# Substitutions in a minibinder against a GYD domain protein

The target was a GYD domain-containing protein from a Deltaproteobacteria bacterium.

Target sequence: MIQINNAKLLKGYDHWKNEFEKESNIQMRERAGIKVLAYGWNEERERMYSVVEIESPESVKQVLMSPEGMQAIQDAGVDMTSMEMIPLT

Starting binder: DELIKVAAGFVAFELKSYLASPSADNVKGFIMALENLIENYKDNKEVVERVEGLIKVLEKGGKNDKEKVKKAVEKVADADPDLKVLKEFLNQ

A model of the two together, with the target as the first chain:
Amino acid sequence: MIQINNAKLLKGYDHWKNEFEKESNIQMRERAGIKVLAYGWNEERERMYSVVEIESPESVKQVLMSPEGMQAIQDAGVDMTSMEMIPLT
Amino acid sequence: DELIKVAAGFVAFELKSYLASPSADNVKGFIMALENLIENYKDNKEVVERVEGLIKVLEKGGKNDKEKVKKAVEKVADADPDLKVLKEFLNQ
């Protein structure tokens, strides 16, 4: 399924992008069955947007809630309380 | 490095999903995020007890009784300043 994610960033887009593109984060997303189709910054809304294809919502949640996933979210500066996940079917 | 705010963010996301559609799958996702929150609050027995109470409410009838769930969420949100954000989604 395809999903649009968006959230506020606490450490800025350049910092988030550097974290997002790290090999360890690429490998973690691959283990979760997440394929990144696009990502970027929306200037007007001041939010990161990403478009992903996911294999299983449950496995994605389990990986993101793992100690490694939560640390990666914190390190990238994603404000999870602002997160929106919009499925496209 | 304190991950409480990340864990609270997952709870906020699942609360929003549950309130929009209190399906069995969304109840399950909400419980998962709450169990994760407990792992980040082990030193605060009041928070843990209130979160466990909310989990039990969800397990017993979360599909059918949104108002009981909302009241249990308020108790959780009142237990710690970092959980106060959960109240913002109850008035939607």

All structures and binding outcomes here are computed predictions, with no experimental measurements behind them.

## F13Y

The binder's Phe13, on helix 1, lay against target Met85. The model suggested that F13Y left recognition about the same, and the starting design was retained. Tyrosine kept the contact, so its hydroxyl apparently fitted without adding anything.

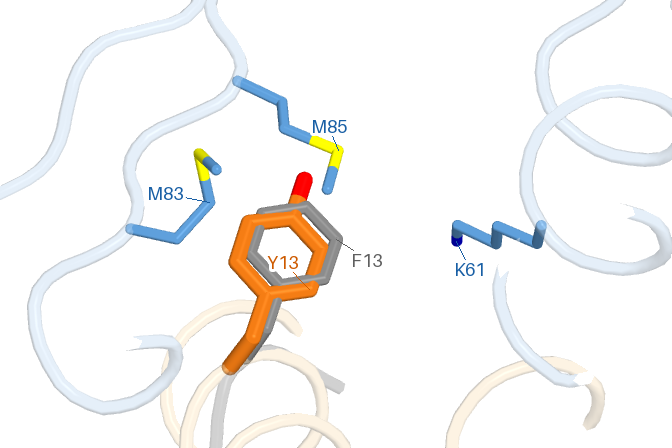
F13Y is shown with target Lys61, Met83 and Met85, with the old side chain gray, the new one orange and target residues blue. Dashes in these pictures mark polar contacts in a single prediction; the text goes by what most predictions agree on, which may be fewer bonds.

## E2N+V6W+A33W

In the binder, Val6 on helix 1 nestled against target Met70, Ile73 and Gln74, while Glu2 grazed target Gln74 and Ala33 grazed target Met65. With all three substitutions installed, the candidate was predicted to be a far inferior binder. It had no reliable placement on the target. The bulky tryptophans may have crowded the interface, although no single substitution could be blamed.

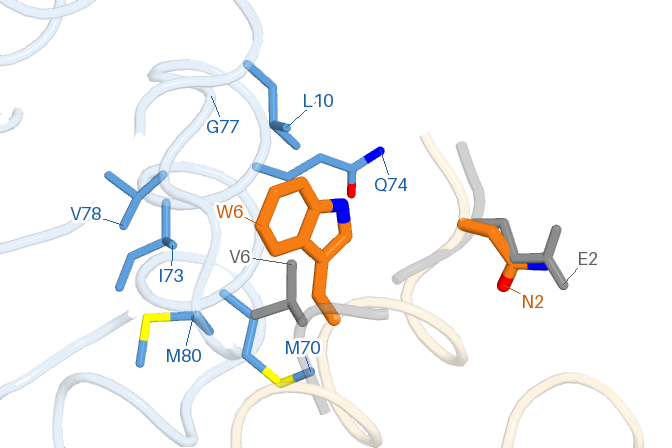
V6W and E2N are shown with target residues including Met70, Ile73, Gln74 and Met80.

## E2S

The binder's Glu2, in the N-terminal loop, only brushed target Gln74. Changing it alone to serine improved predicted binding, and this candidate became the best design so far. Ser2 made a backbone hydrogen bond to Gln74, perhaps because a small, neutral side chain let the main chain approach.

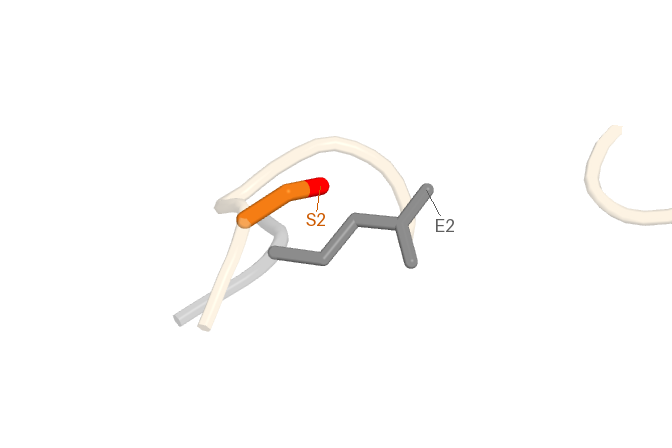
E2S is shown with no target residue near enough to draw.

## L3F+E14R

On binder helix 1, Leu3 rested on target Met70, Gln71 and Gln74, and Glu14 formed a salt bridge with target Lys61. Computationally, this candidate bound far less favorably than the best design so far. No dependable pose emerged. Arginine could have repelled Lys61, and phenylalanine could have fitted poorly, but their effects were not separated.

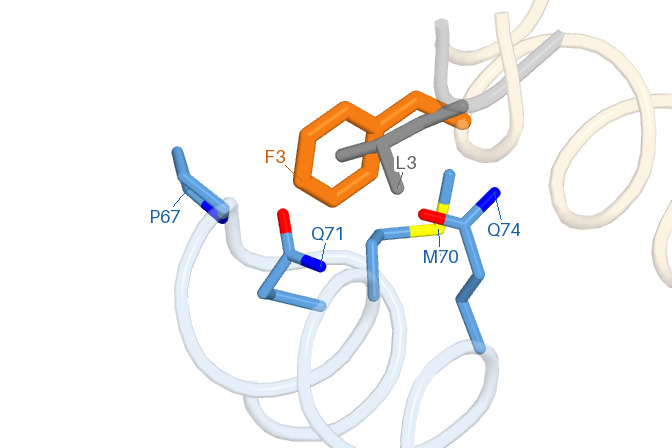
L3F is laid onto the earlier pose beside target Pro67, Met70, Gln71 and Gln74.

## V6I+E14Q

The binder's Val6 touched target Met70, Ile73 and Gln74, and its Glu14 paired with target Lys61. Following these substitutions, the complex was predicted to be less stable. Ile6 additionally reached target Met80, but neutral Gln14 hardly met Lys61. The lost salt bridge plausibly outweighed any extra packing, though isoleucine might also have been unfavorable.

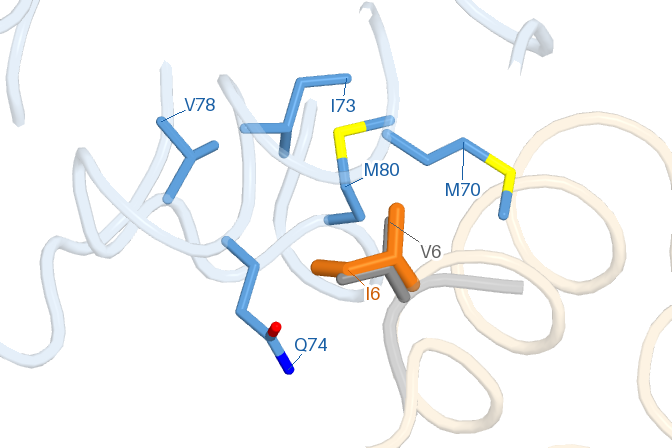
V6I is shown with target Met70, Ile73, Gln74, Val78 and Met80.

## L3D

The binder's Leu3 covered target Met70, Gln71 and Gln74. In the model, L3D seemed to hurt binding severely. The candidate could not be placed with confidence. Aspartate is short, charged and costly to strip of water, which probably made it a poor partner for methionine.

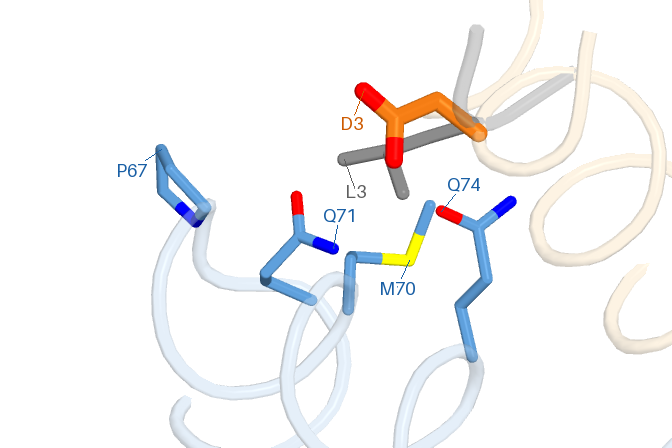
L3D is laid onto the earlier pose beside target Pro67, Met70, Gln71 and Gln74.

## D1G+Y41M

Both binder positions lay in loops: Asp1 grazed target Gln74, and Tyr41 had no lasting target contact. The model suggested that the pair enhanced recognition, and both were carried forward. Neither new residue touched the target consistently, so the contacts did not explain the gain.

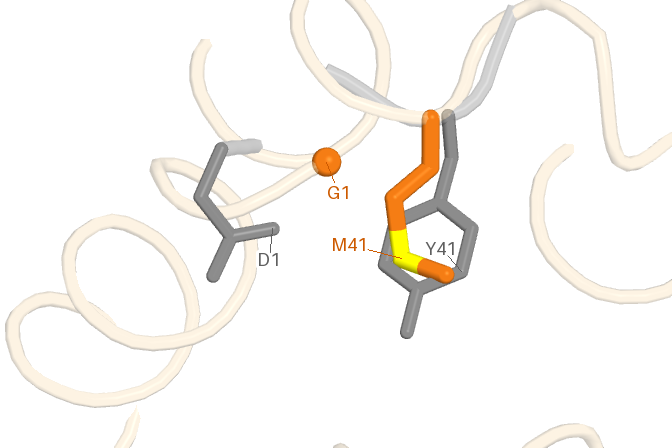
D1G and Y41M are shown with the old binder laid onto the new pose and no target residue near enough to draw.

## G29S

Gly29, on binder helix 2, lightly touched target Lys61. With serine installed, the candidate was predicted to be a roughly equivalent binder and was not kept. Ser29 remained at the fringe of Lys61, and binder Phe10 gained a contact with target Met70 to no evident benefit.

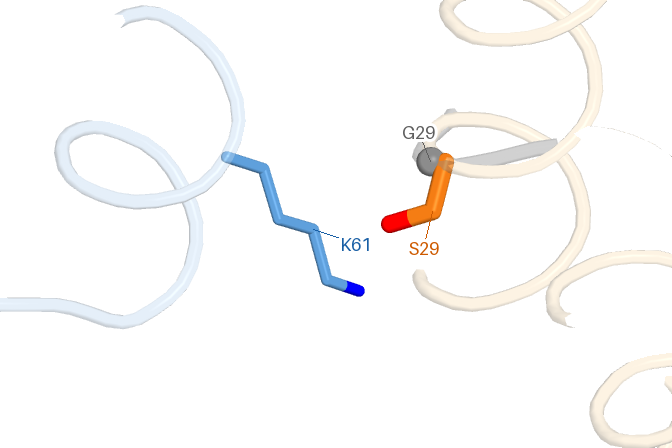
G29S is shown with target Lys61.

## E14D

The binder's Glu14 supplied the salt bridge to target Lys61. Shortening it to aspartate tended to leave predicted binding alone, so glutamate stayed. Asp14 preserved the bridge, suggesting that charge mattered more here than length.

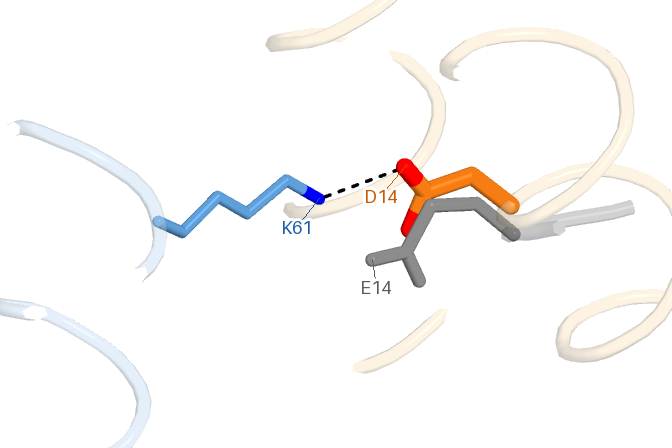
E14D is shown with target Lys61.

## S17E+N40H

The binder's Ser17, on helix 1, had no persistent target contact, while Asn40, on helix 2, skimmed target Met70. Computationally, this candidate bound more favorably and became the best design so far. His40 settled against Met70, whereas Glu17 found no steady partner. Binder Phe10, Glu14 and Phe89 gained packing with target Met70, Lys61 and Thr81, respectively. Fuller coverage of Met70 may have helped, but neither substitution was tested alone.

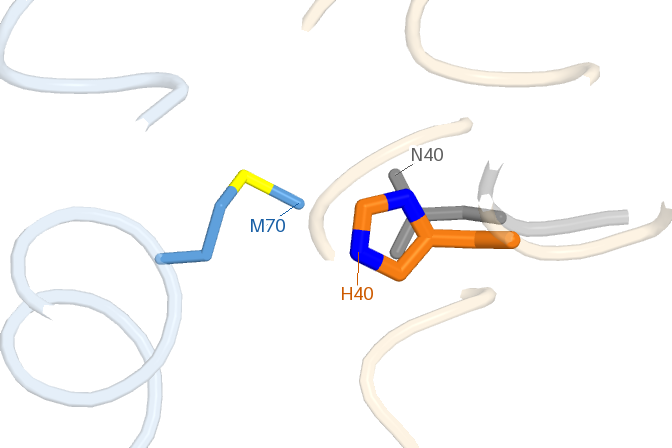
N40H is shown with target Met70.

## F13S+E14W

The binder's Phe13 now lay against target Met83 and Met85, and Glu14 both contacted and charge-paired with target Lys61. Following these substitutions, the modelled complex was far less stable. Ser13 scarcely reached Met85, and Trp14 touched Lys61 without a salt bridge. Binder Met32 also lost target Gln62. Giving up hydrophobic coverage and a charge pair together was the likely cost.

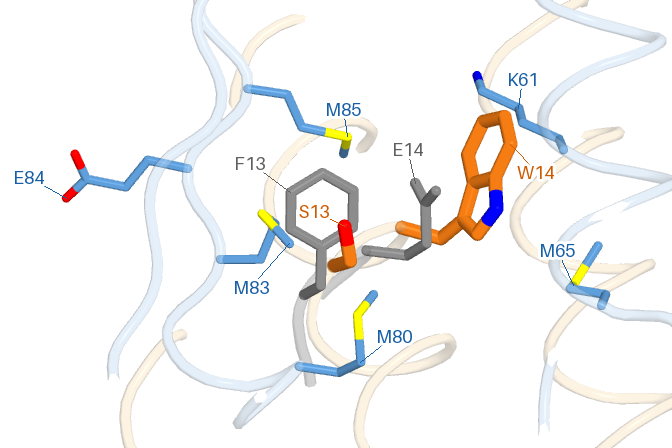
F13S and E14W are shown with target residues including Lys61, Met83 and Met85.

## Y18F

Tyr18, on binder helix 1, made no regular contact with the target. Y18F seemed to matter little for predicted binding and was not adopted. Phe18 likewise stayed clear, so the target probably had no use for the hydroxyl.

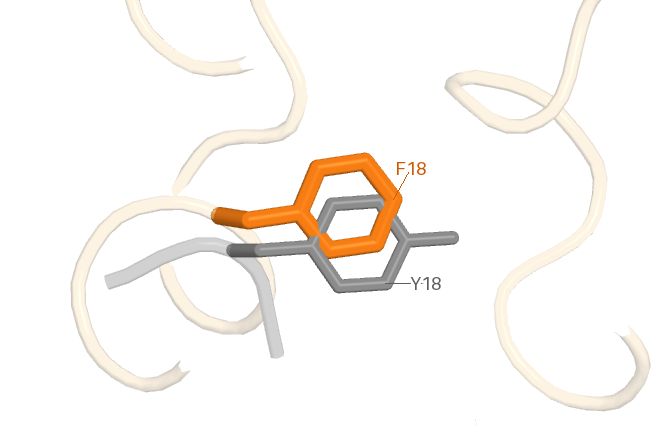
Y18F is shown with no target residue near enough to draw.

## V6S+E14W

The binder's Val6 sat against target Met70, Ile73 and Gln74, with Glu14 bridging to target Lys61. The model suggested that these substitutions hindered recognition. Ser6 retained only Gln74, while Trp14 spread over target Lys61, Leu64 and Met65. The pose shifted, and binder Ser2 lost its hydrogen bond. The new packing apparently could not replace the salt bridge and valine's nonpolar contacts.

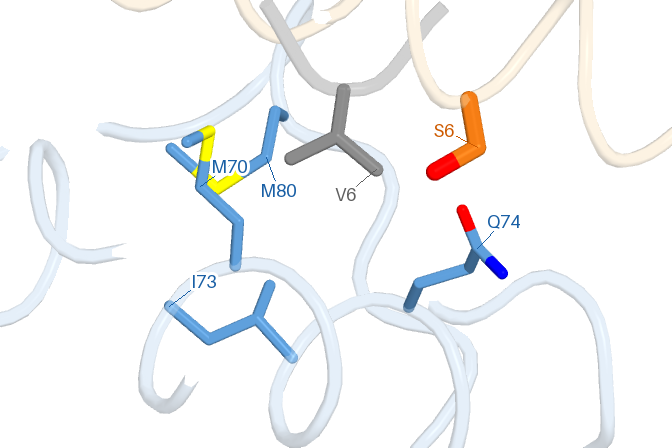
V6S is shown with target Met70, Ile73, Gln74 and Met80.

## F13P+E14I

The binder's Phe13 covered target Met83 and Met85, and Glu14 engaged target Lys61. With proline and isoleucine installed, the candidate was predicted to be an inferior binder. Pro13 touched target Met80 and Met83. Ile14 met Lys61 without a charge, although binder Glu17 took up a salt bridge to it. Binder Lys16 lost its hydrogen bond to the backbone of target Thr81, possibly because proline disturbed the helix.

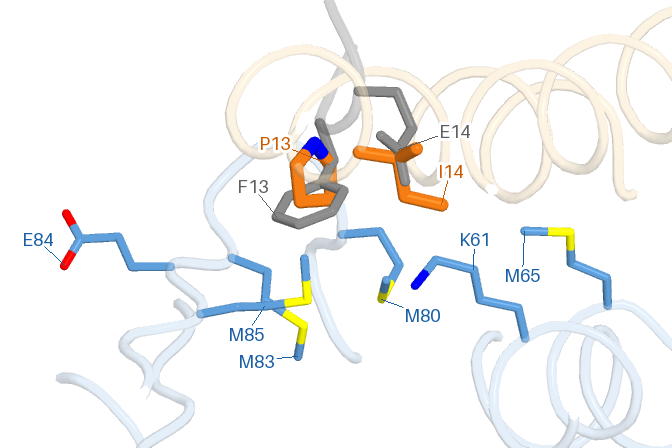
F13P and E14I are shown with target residues including Lys61, Met80, Met83 and Met85.

## S2L+V85N

The binder's Ser2 hydrogen-bonded through its backbone to target Gln74, and Val85, on binder helix 5, grazed target Thr81. Together the substitutions worsened predicted binding. Leu2 lost the hydrogen bond, and Asn85 had no steady contact. This fitted a preference for a small residue at position 2, although V85N might have contributed.

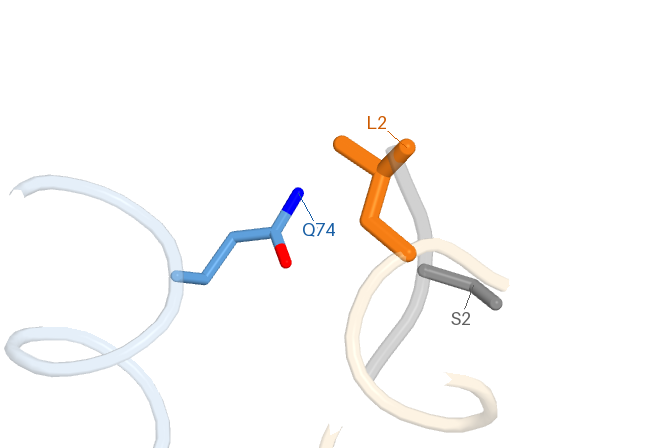
S2L is shown with target Gln74.

## G29S+L34A+K42P

At this stage, none of these binder residues touched the target consistently: Gly29 and Leu34 on helix 2, or Lys42 in a loop. Computationally, the candidate bound more favorably and became the best design so far. Ser29 now lay against target Lys61, while Ala34 and Pro42 stayed off the interface. Binder Glu17 gained a salt bridge to Lys61, Phe13 reached target Lys61 and Met80, and Phe89 lost target Thr81. Since G29S alone had been neutral in an earlier background, the gain may have depended on its companions or on substitutions adopted since.

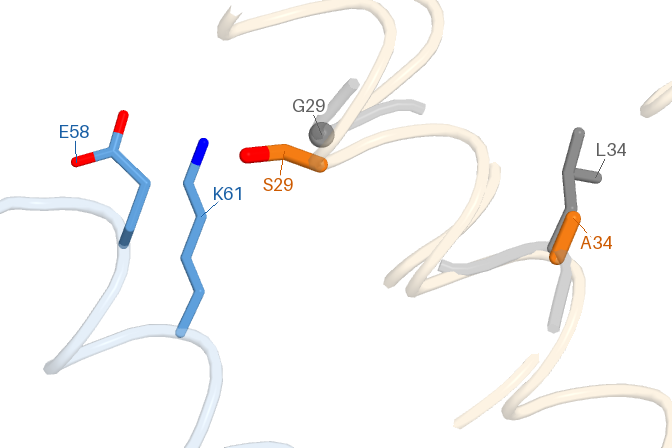
G29S and L34A are shown with target Glu58 and Lys61.

## F10Y

Phe10, on binder helix 1, was surrounded by target Leu64, Met65, Met70, Ile73 and Met80. Following F10Y, the complex was predicted to be far less stable, and phenylalanine was retained. Tyr10 lost Met70 and Ile73, and binder Phe13, Glu14 and Glu17 each lost an interaction with target Lys61. The hydroxyl tolerated at position 13 was probably too polar or bulky for this hydrophobic pocket.

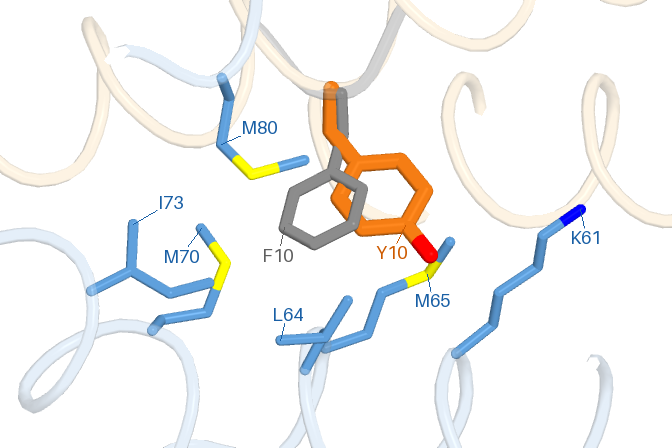
F10Y is shown with target Lys61, Leu64, Met65, Met70, Ile73 and Met80.

## The overall best design

The best design carried D1G+E2S+S17E+G29S+L34A+N40H+Y41M+K42P. It was predicted to bind far better than the start, with a confidently modelled interface.

Final binder: GSLIKVAAGFVAFELKEYLASPSADNVKSFIMAAENLIEHMPDNKEVVERVEGLIKVLEKGGKNDKEKVKKAVEKVADADPDLKVLKEFLNQ

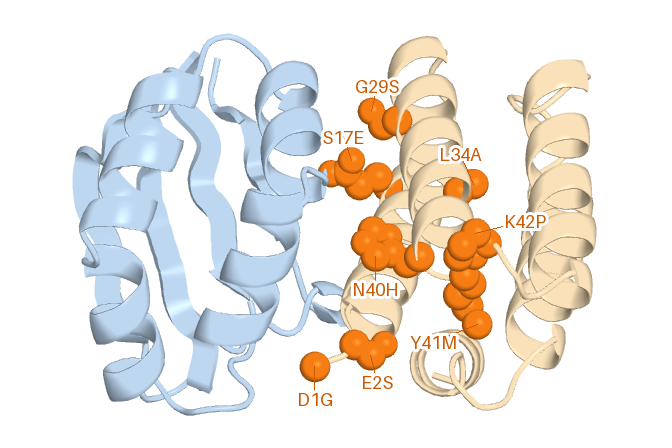
The final complex is shown with the target pale blue, the binder pale orange and the substituted side chains as orange spheres.

## What this target wants from a binder

The predictions favored a nonpolar helix face laid across the target's methionine-rich surface. On the binder, that meant phenylalanine at position 10, leucine at 3 and valine at 6 around target Met70 and Ile73, with phenylalanine or tyrosine at 13 near target Met85. From binder helix 2, Met32, Ala33 and Asn36 covered target Met65.

Around that core, the models favored an acid at binder position 14 for target Lys61, joined in the final design by Glu17. Serine at binder position 2 allowed a backbone hydrogen bond to target Gln74, and binder Lys16 bonded to the backbone of target Thr81 and Met83.

The clearest things to avoid were a hydroxyl on binder Phe10 and an acid at position 3. Candidates that removed the acid at 14, replaced Val6 or lost the ring at 13 were also predicted to bind worse, though each carried other substitutions too.